Mutating a nanobody against a nucleotidyltransferase domain protein

The target is a nucleotidyltransferase domain-containing protein from the Terrabacteria group, and the sequence here may cover just one domain. The site spans helices, strands and loops, mixing hydrophobic side chains with acidic ones.

Target sequence: MDKRKNKRKIASRETIIRKLKEATASLEKEIKIDKVYLFGSYANGNPRDYSDVDVAVISPDFGKNFINETVFLMEFFHKTGLIVEPHVYTRDEYKEAIEGTFLYDEVIQKGITI

Starting binder, a 125-residue nanobody: QVQLVESGGGLVQAGGSLRLACIASGRISSNLIMAWFRQAPGKEREFVAAIDWSSGKAYYGESVKGRFTISRDNAKNTVYLQMNRLKPEDTAVYFCAAFQIVRDSLGNRFLSRFWGQGTQVTVSS

Backbone model:
């Protein structure tokens, strides 16, 4: 018996990466970008239900008001059609990342560079 | 952990108004962004509006700017979406979202995210 799938589609990791690369190219027209990482369930291949796409953006332009910077990224990434959870990091936070921190362990070590 | 409960959805004629509410409970920090997203049948989820909890600064998607207003009531831990001049294309399930920005003892910054179950808004022509 054919069961209709009631859950939302989980986008493939390949599709996510492609859309993020396109978005990053456009974002670079607005701000300076040091690095962009895909991390979390889509990076590790274990997305669940309707998982948000975890994206870290490292920029020397960040650090003035991270709430505004987070909302800026939310509005920007919305245009891709992805539900992106943006994570704002400064250049200094990236340089200072060490083993045992979330940025080092989950983003830098386990994430996929875009 | 934050729990979100939406209310205020329903059926309304084009040109009408509706007010959605989202009550947040649980562990809430001052670094909170509350937002509304919507999803129409066969479409991807769309950003509608967001509000910085502490400052009250509001942000809007282009398709709703000038028609929708996001606001909050700190005393009730509630965010509202006032939707005016509704159009059939505003028909969607509206989701409340909370983005809580936390720092751990090592200085890492990460975003804790929470979603409500959604409330249906239907705008008839």
């Amino acid at each position: 018996m054919d069961k209709r799938k009631n859950k939302r589609k989980i986008a493939s990791r390949e599709t996510i990466i492609r859309k993020l690369k396109e978005a990053t190219a456009s974002l670079e027209k607005e701000i300076k970008i040091d690095k962009v990482y895909l991390f979390g369930s889509y990076a590790n291949g274990n997305p669940r239900d309707y998982s948000d796409v975890d994206v870290a953006v490292i920029s020397p332009d960040f650090g003035k008001n991270f709430i505004n910077e987070t909302v800026f990224l939310m509005e920007f990434f919305h245009k891709t059609g992805l539900i992106v959870e943006p994570h704002v990091y400064t250049r200094d936070e990236y340089k200072e990342a060490i083993e045992g921190t979330f940025l080092y362990d989950e983003v830098i070590q386990k994430g996929i560079t875009i | 952990q934050v729990q979100l409960v939406e209310s205020g959805g329903g059926l309304v004629q084009a040109g009408g108004s509706l007010r959605l509410a989202c009550i947040a409970s649980g562990r809430i920090s001052s670094n909170l962004i509350m937002a509304w997203f919507r999803q129409a049948p066969g479409k991807e989820r769309e950003f509608v509006a967001a509000i910085d909890w502490s400052s009250g600064k509001a942000y809007y998607g282009e398709s709703v700017k000038g028609r929708f207003t996001i606001s909050r009531d700190n005393a009730k831990n509630t965010v509202y979406l006032q939707m005016n001049r509704l159009k059939p294309e505003d028909t969607a399930v509206y989701f409340c979202a909370a983005f809580q920005i936390v720092r751990d003892s090592l200085g890492n910054r990460f975003l804790s995210r929470f979603w409500g179950q959604g409330t249906q808004v239907t705008v008839s022509s």

Numbering runs sequentially along each chain, without an antibody scheme. The binder's CDR1, CDR2 and part of its framework meet the target's helical stretch from Phe66 to His78, while CDR3 reaches the strand around target His87 and extends to target Phe102. All structures and binding effects here are computed estimates that await experimental confirmation. Each design is built on the best one so far, called the reference.

The first design carries F110L, at a CDR3 position where Phe110 rests against target Phe102. The prediction is that F110L probably impairs binding. The mutant has no reliable bound structure, so the loss of a useful pairing between aromatic rings is only an inference. The starting binder remains the reference.

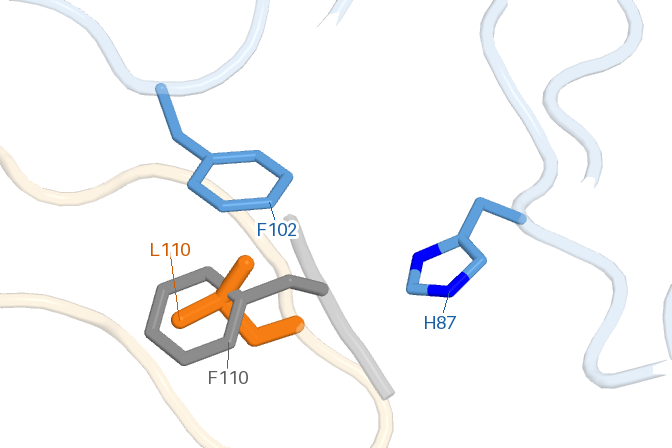
F110L beside target His87 and Phe102, with the old side chain in gray, the new one in orange and target residues in blue. Throughout, dashed lines are the polar contacts of just the one model drawn; only those that persist from model to model count as bonds in the text.

Next is N31T+N108E+F110Y+L111G. Binder Asn31 in CDR1 has no lasting contact. In CDR3, Asn108 hydrogen-bonds to target Thr101, Phe110 meets target Phe102, and Leu111 lies on target Glu85 and His87. Introduced into this binder, the set is a predicted setback for binding and is dropped. No dependable pose emerges. An added acid near an acidic surface, or a loop loosened by glycine, could be responsible.

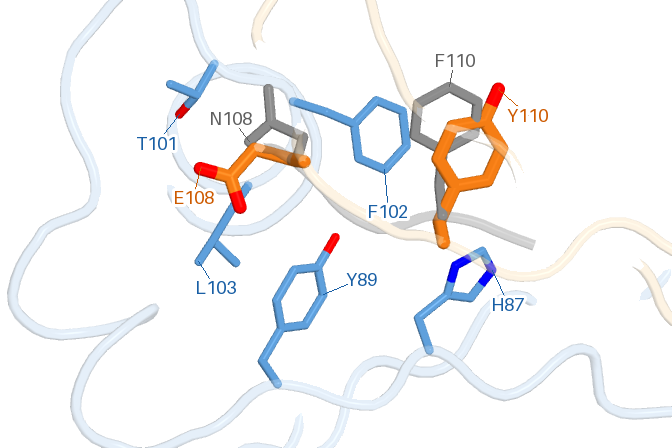
N108E+F110Y near target His87, Tyr89, Thr101 and Phe102.

In K57N+F99A+L111I+S112T, binder Phe99 of CDR3 starts against target Met74 and Glu85, and Leu111 against target Glu85 and His87. Binder Lys57 and Ser112 only graze target Asn68 and Glu85, respectively. With these mutations in place, predicted binding is weaker than for the reference, which stays. The new contacts are uncertain, though alanine may leave a gap where the ring sat.

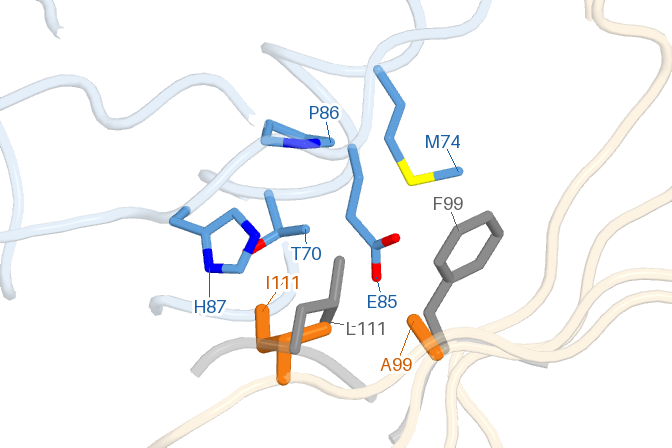
F99A+L111I laid onto the reference pose, near target Met74, Glu85 and His87.

F110W+R113Y changes two CDR3 residues: Phe110, which touches target Phe102, and Arg113, which forms salt bridges with target Asp52, Asp54 and Glu85. The likely effect is that binding gets stronger in the model, and this design becomes the reference. The pose shifts. Binder Trp110 covers target His87 as well as Phe102, while Tyr113 lies against target Met74, Glu85 and Pro86 and hydrogen-bonds to the Pro86 backbone. Broader aromatic packing seems to outweigh the lost salt bridges, though neither mutation can be credited alone.

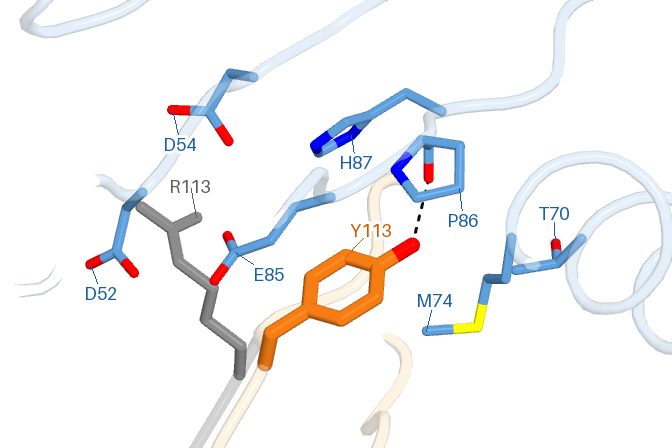
R113Y among target Asp52, Asp54, Met74, Glu85 and Pro86.

Y59N+D104I+R109Y+L111Y follows. Binder Tyr59 in CDR2 touches target Ile67 and Asn68, Asp104 hydrogen-bonds to the target Phe102 backbone, and Leu111 now meets target Thr70. Binder Arg109 lies along target Phe66 and forms a salt bridge with target Glu93. The set is predicted to impair binding and is not kept. Binder Tyr109 and Tyr111 hydrogen-bond to target Glu93 and the Val88 backbone, respectively, but Asn59 hardly reaches the target, Ile104 has no stable partner, and Trp110 leaves target Phe102. The new bonds apparently do not repay those losses.

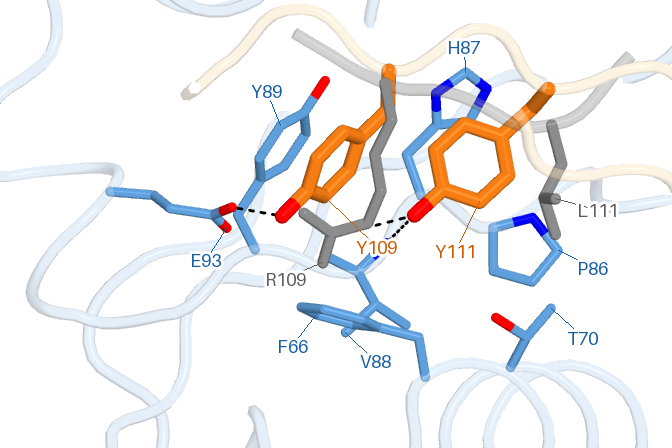
R109Y+L111Y near target Phe66, His87, Val88 and Glu93.

I33V+A50D+Y59F+L106G involves all three CDRs. Binder Ile33 and Tyr59 both touch target Ile67, Ala50 brushes target Val71, and Leu106 rests on target Thr101. Introduced together, these are a computed setback for binding, so the reference stands. The complex is too uncertain to read, but a charge beside the hydrophobic target Val71 is a plausible cost.

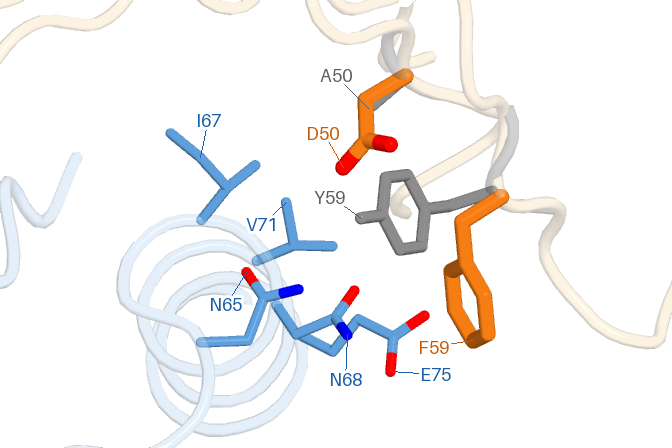
A50D+Y59F laid onto the reference pose, near target Ile67, Asn68, Val71 and Glu75.

Q100R+Y113R replaces binder Gln100, which has no regular partner, and Tyr113, which sits on target Met74, Glu85 and Pro86. With the pair in place, modelled binding is weaker than for the reference, and the pair is discarded. There is no trustworthy pose. The result fits a useful role for the tyrosine, although Q100R could contribute.

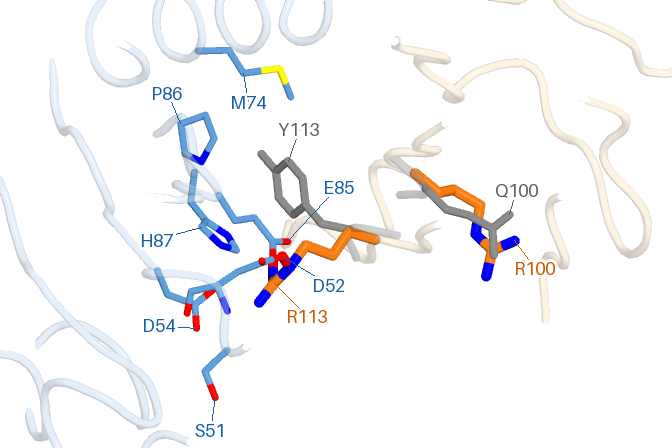
Q100R+Y113R near target Asp52, Asp54, Met74 and Glu85.

L106Y+R109L+W110I+Y113R lies wholly in CDR3. Binder Leu106 touches target Thr101, Arg109 pairs with target Glu93, Trp110 covers target His87 and Phe102, and Tyr113 bonds to target Pro86. The expected effect is that binding gets weaker, and the reference is unchanged. No clear binding mode appears. Removing two interface rings and a salt bridge together may simply cost too much.

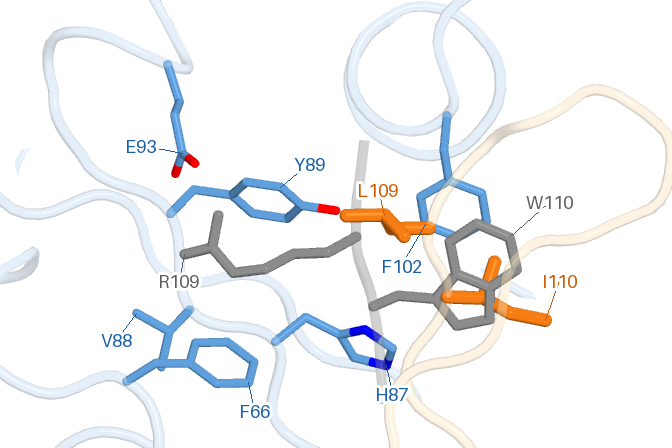
R109L+W110I laid onto the reference pose, near target Phe66, His87, Glu93 and Phe102.

L111S changes only the CDR3 leucine that touches target Thr70. It is predicted to improve binding greatly and joins the reference. Binder Ser111 just grazes target Pro86 and His87. Elsewhere, binder Arg109 gains packing against target Tyr89, Tyr59 trades target Ile67 for Val71, and Glu44 reaches target Gly81. A small polar side chain may let the loop settle where leucine crowds it, as the serine's own contacts hardly explain so large a gain.

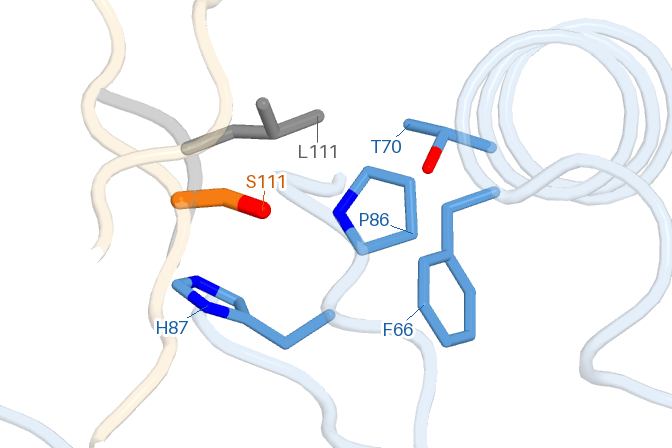
L111S among target Phe66, Thr70, Pro86 and His87.

In N31I+S55G+S105R+L106R, binder Asn31 starts by skimming target Ile67, while Ser55, Ser105 and, by now, Leu106 have no persistent contacts. Introduced into this binder, the set is a predicted improvement for binding, and all four carry forward. Of the new residues, only Arg106 reaches the target, lightly, at Gly100. However, binder Leu32 gains target Phe66, and Ile33 gains target Thr70 and Val71. The benefit may be indirect, through better seating of CDR1 on the helix.

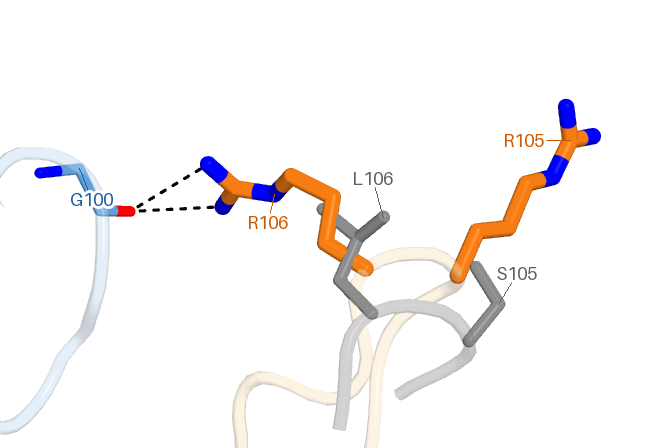
S105R+L106R near target Gly100.

D52W+Y59L alters CDR2. The binder's Asp52 touches target Ile67, and its Tyr59 spans target Ile67, Asn68 and Val71, hydrogen-bonding to Asn68. With the pair in place, predicted binding is far weaker than for the reference, which is retained. Binder Trp52 reaches target Ile67 and Asn68, but Leu59 keeps only a faint contact with target Val71, and binder Leu32 and Ile33 lose helix contacts. Tryptophan's bulk may displace CDR1 just as the tyrosine's support disappears.

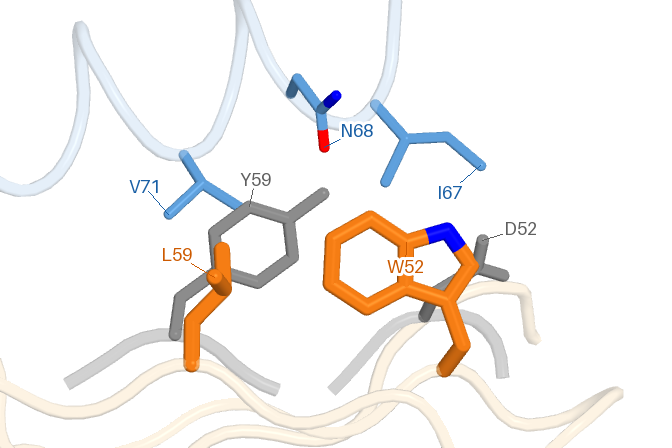
D52W+Y59L against target Ile67, Asn68 and Val71.

D52Q+S111R replaces binder Asp52, beside target Ile67, and Ser111, which now hydrogen-bonds to target His87. The computed effect is that binding gets much weaker, so neither is kept. The binder cannot be placed reliably. Arginine may be too large for the serine's space, but D52Q could also be to blame.

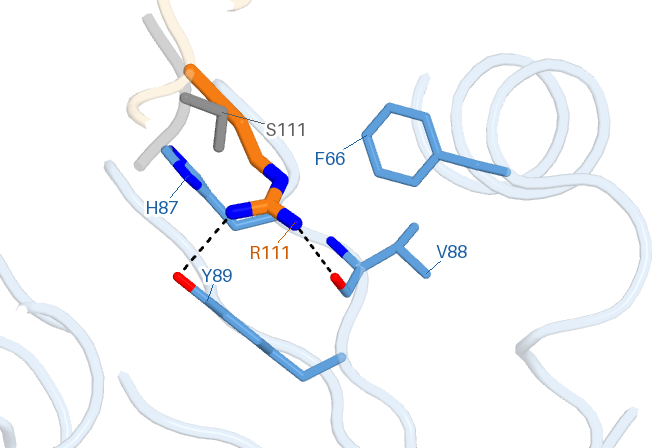
S111R near target Phe66, His87, Val88 and Tyr89.

D52R+K57S+F99N+S111E changes those same two positions, along with binder Lys57, at the edge of target Asn68, and Phe99, now against target Phe66, Thr70 and Met74. The set is predicted to impair binding severely and is dropped. Without a credible pose, the suspects include a polar asparagine on a hydrophobic patch and a long charged side chain replacing the serine.

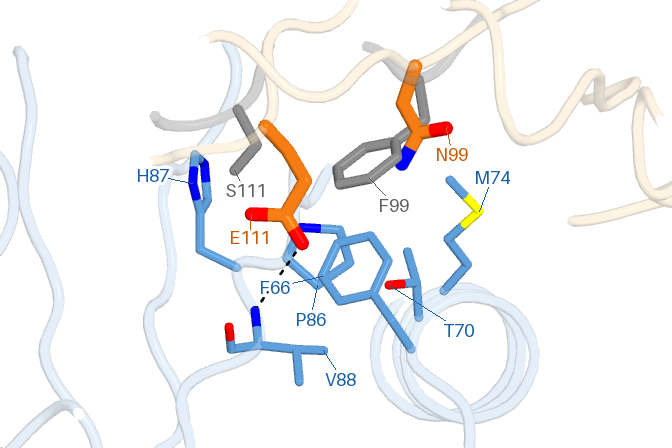
F99N+S111E near target Phe66, Thr70, Met74 and His87.

N108M replaces a CDR3 asparagine that touches target Thr101 and hydrogen-bonds to the target Phe102 backbone. Introduced into this binder, it is a modelled setback for binding, and the reference keeps Asn108. Binder Met108 reaches target Glu93, Glu96, Thr101 and Leu103, and Arg106 gains target Ile98 and a hydrogen bond to the target Glu99 backbone. The asparagine's bond is gone, however, and framework Phe47 leaves target Val71. Those losses may outweigh the wider contact.

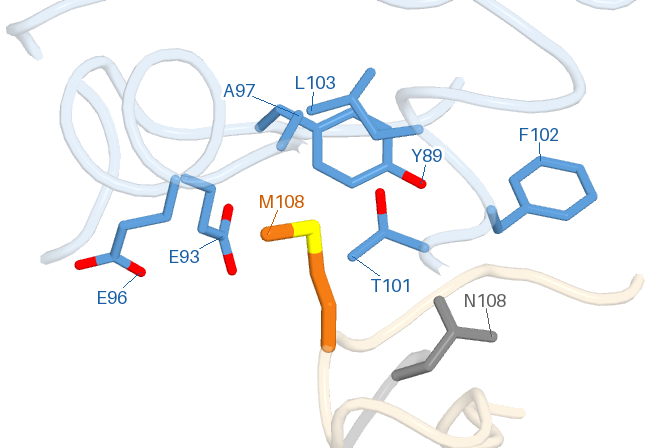
N108M among target Glu93, Glu96, Thr101, Phe102 and Leu103.

In A58T+F99L+N108M+S112K, binder Ala58 and Ser112 start without stable contacts, Phe99 lies on target Phe66, Thr70 and Met74, and Asn108 bonds to target Phe102. With these in place, predicted binding is stronger than for the reference, and the design replaces it. Binder Met108 and Arg106 make the contacts seen with N108M alone, Leu99 only skims the helix, and Thr58 and Lys112 find no steady partner. Since N108M alone fares worse, the gain appears to need at least one of the other mutations. The contacts do not show which, or why.

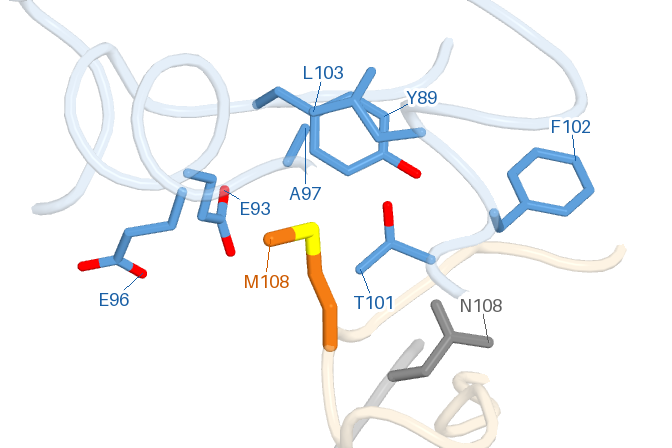
N108M in the combined design, near target Glu93, Glu96, Thr101 and Leu103.

I33L+Y59M+R105H+R106M alters binder Ile33, which spans target Ile67, Thr70, Val71 and Met74, and Tyr59, which bonds to target Asn68. Binder Arg105 brushes target Gly100, and Arg106 lies along the target loop from Ile98 to Thr101. The expected effect is that binding gets weaker, so the reference holds. Binder Leu33 keeps only target Val71 and Met74, Met59 keeps only target Val71, and Met106 loses target Ile98 and the bond to Glu99. Thinner helix coverage and the missing hydrogen bonds are plausible causes.

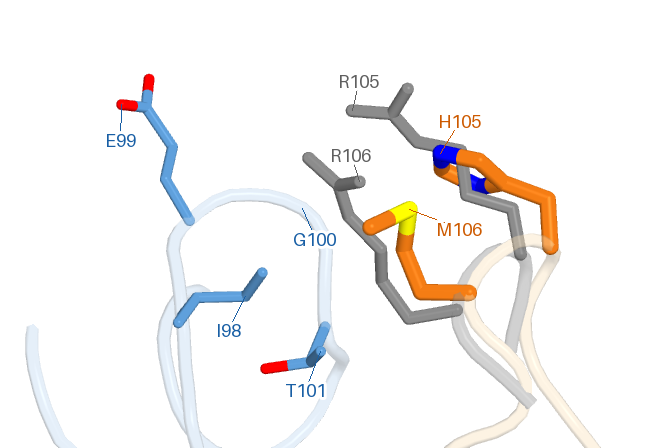
R105H+R106M along target Ile98, Glu99, Gly100 and Thr101.

The best design overall carries N31I+S55G+A58T+F99L+S105R+L106R+N108M+F110W+L111S+S112K+R113Y. It is predicted to bind far better than the starting nanobody, with a confidently modelled interface.

Final sequence: QVQLVESGGGLVQAGGSLRLACIASGRISSILIMAWFRQAPGKEREFVAAIDWSGGKTYYGESVKGRFTISRDNAKNTVYLQMNRLKPEDTAVYFCAALQIVRDRRGMRWSKYFWGQGTQVTVSS

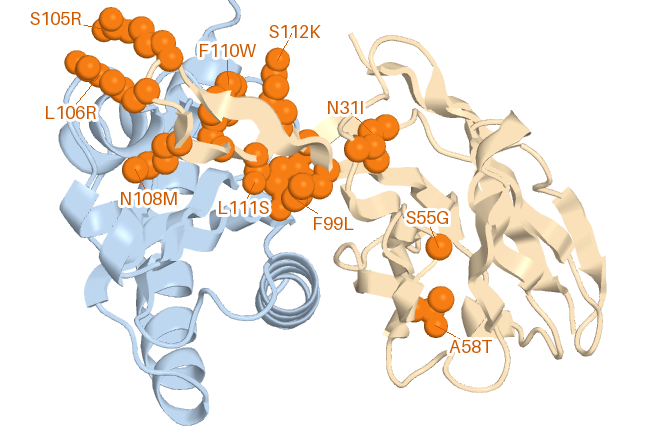
The whole final complex, with the target in pale blue, the binder in pale orange and side chains that differ from the start as orange spheres.

The predictions favor a binder that covers the target helix from Phe66 to Met74 with hydrophobic side chains, notably binder Leu32, Ile33, Ile101 and framework Phe37 and Phe47, with Tyr59 adding a hydrogen bond to target Asn68. In CDR3 they favor aromatic Trp110 against target Phe102 and Tyr113 against target Met74 and Pro86, with Arg109 paired to target Glu93 and Arg106 along the loop around target Gly100. The clearest single preference is for a small polar serine at binder position 111. Binder Met108 is supported only in combination.

The predictions disfavor leucine at binder position 110. Less certainly, because the mutations come in groups, they argue against bulky or charged residues at binder position 111, a return to arginine at 113, alanine or asparagine at 99, an acid at 50, and replacing the binder's Asp52 or Tyr59.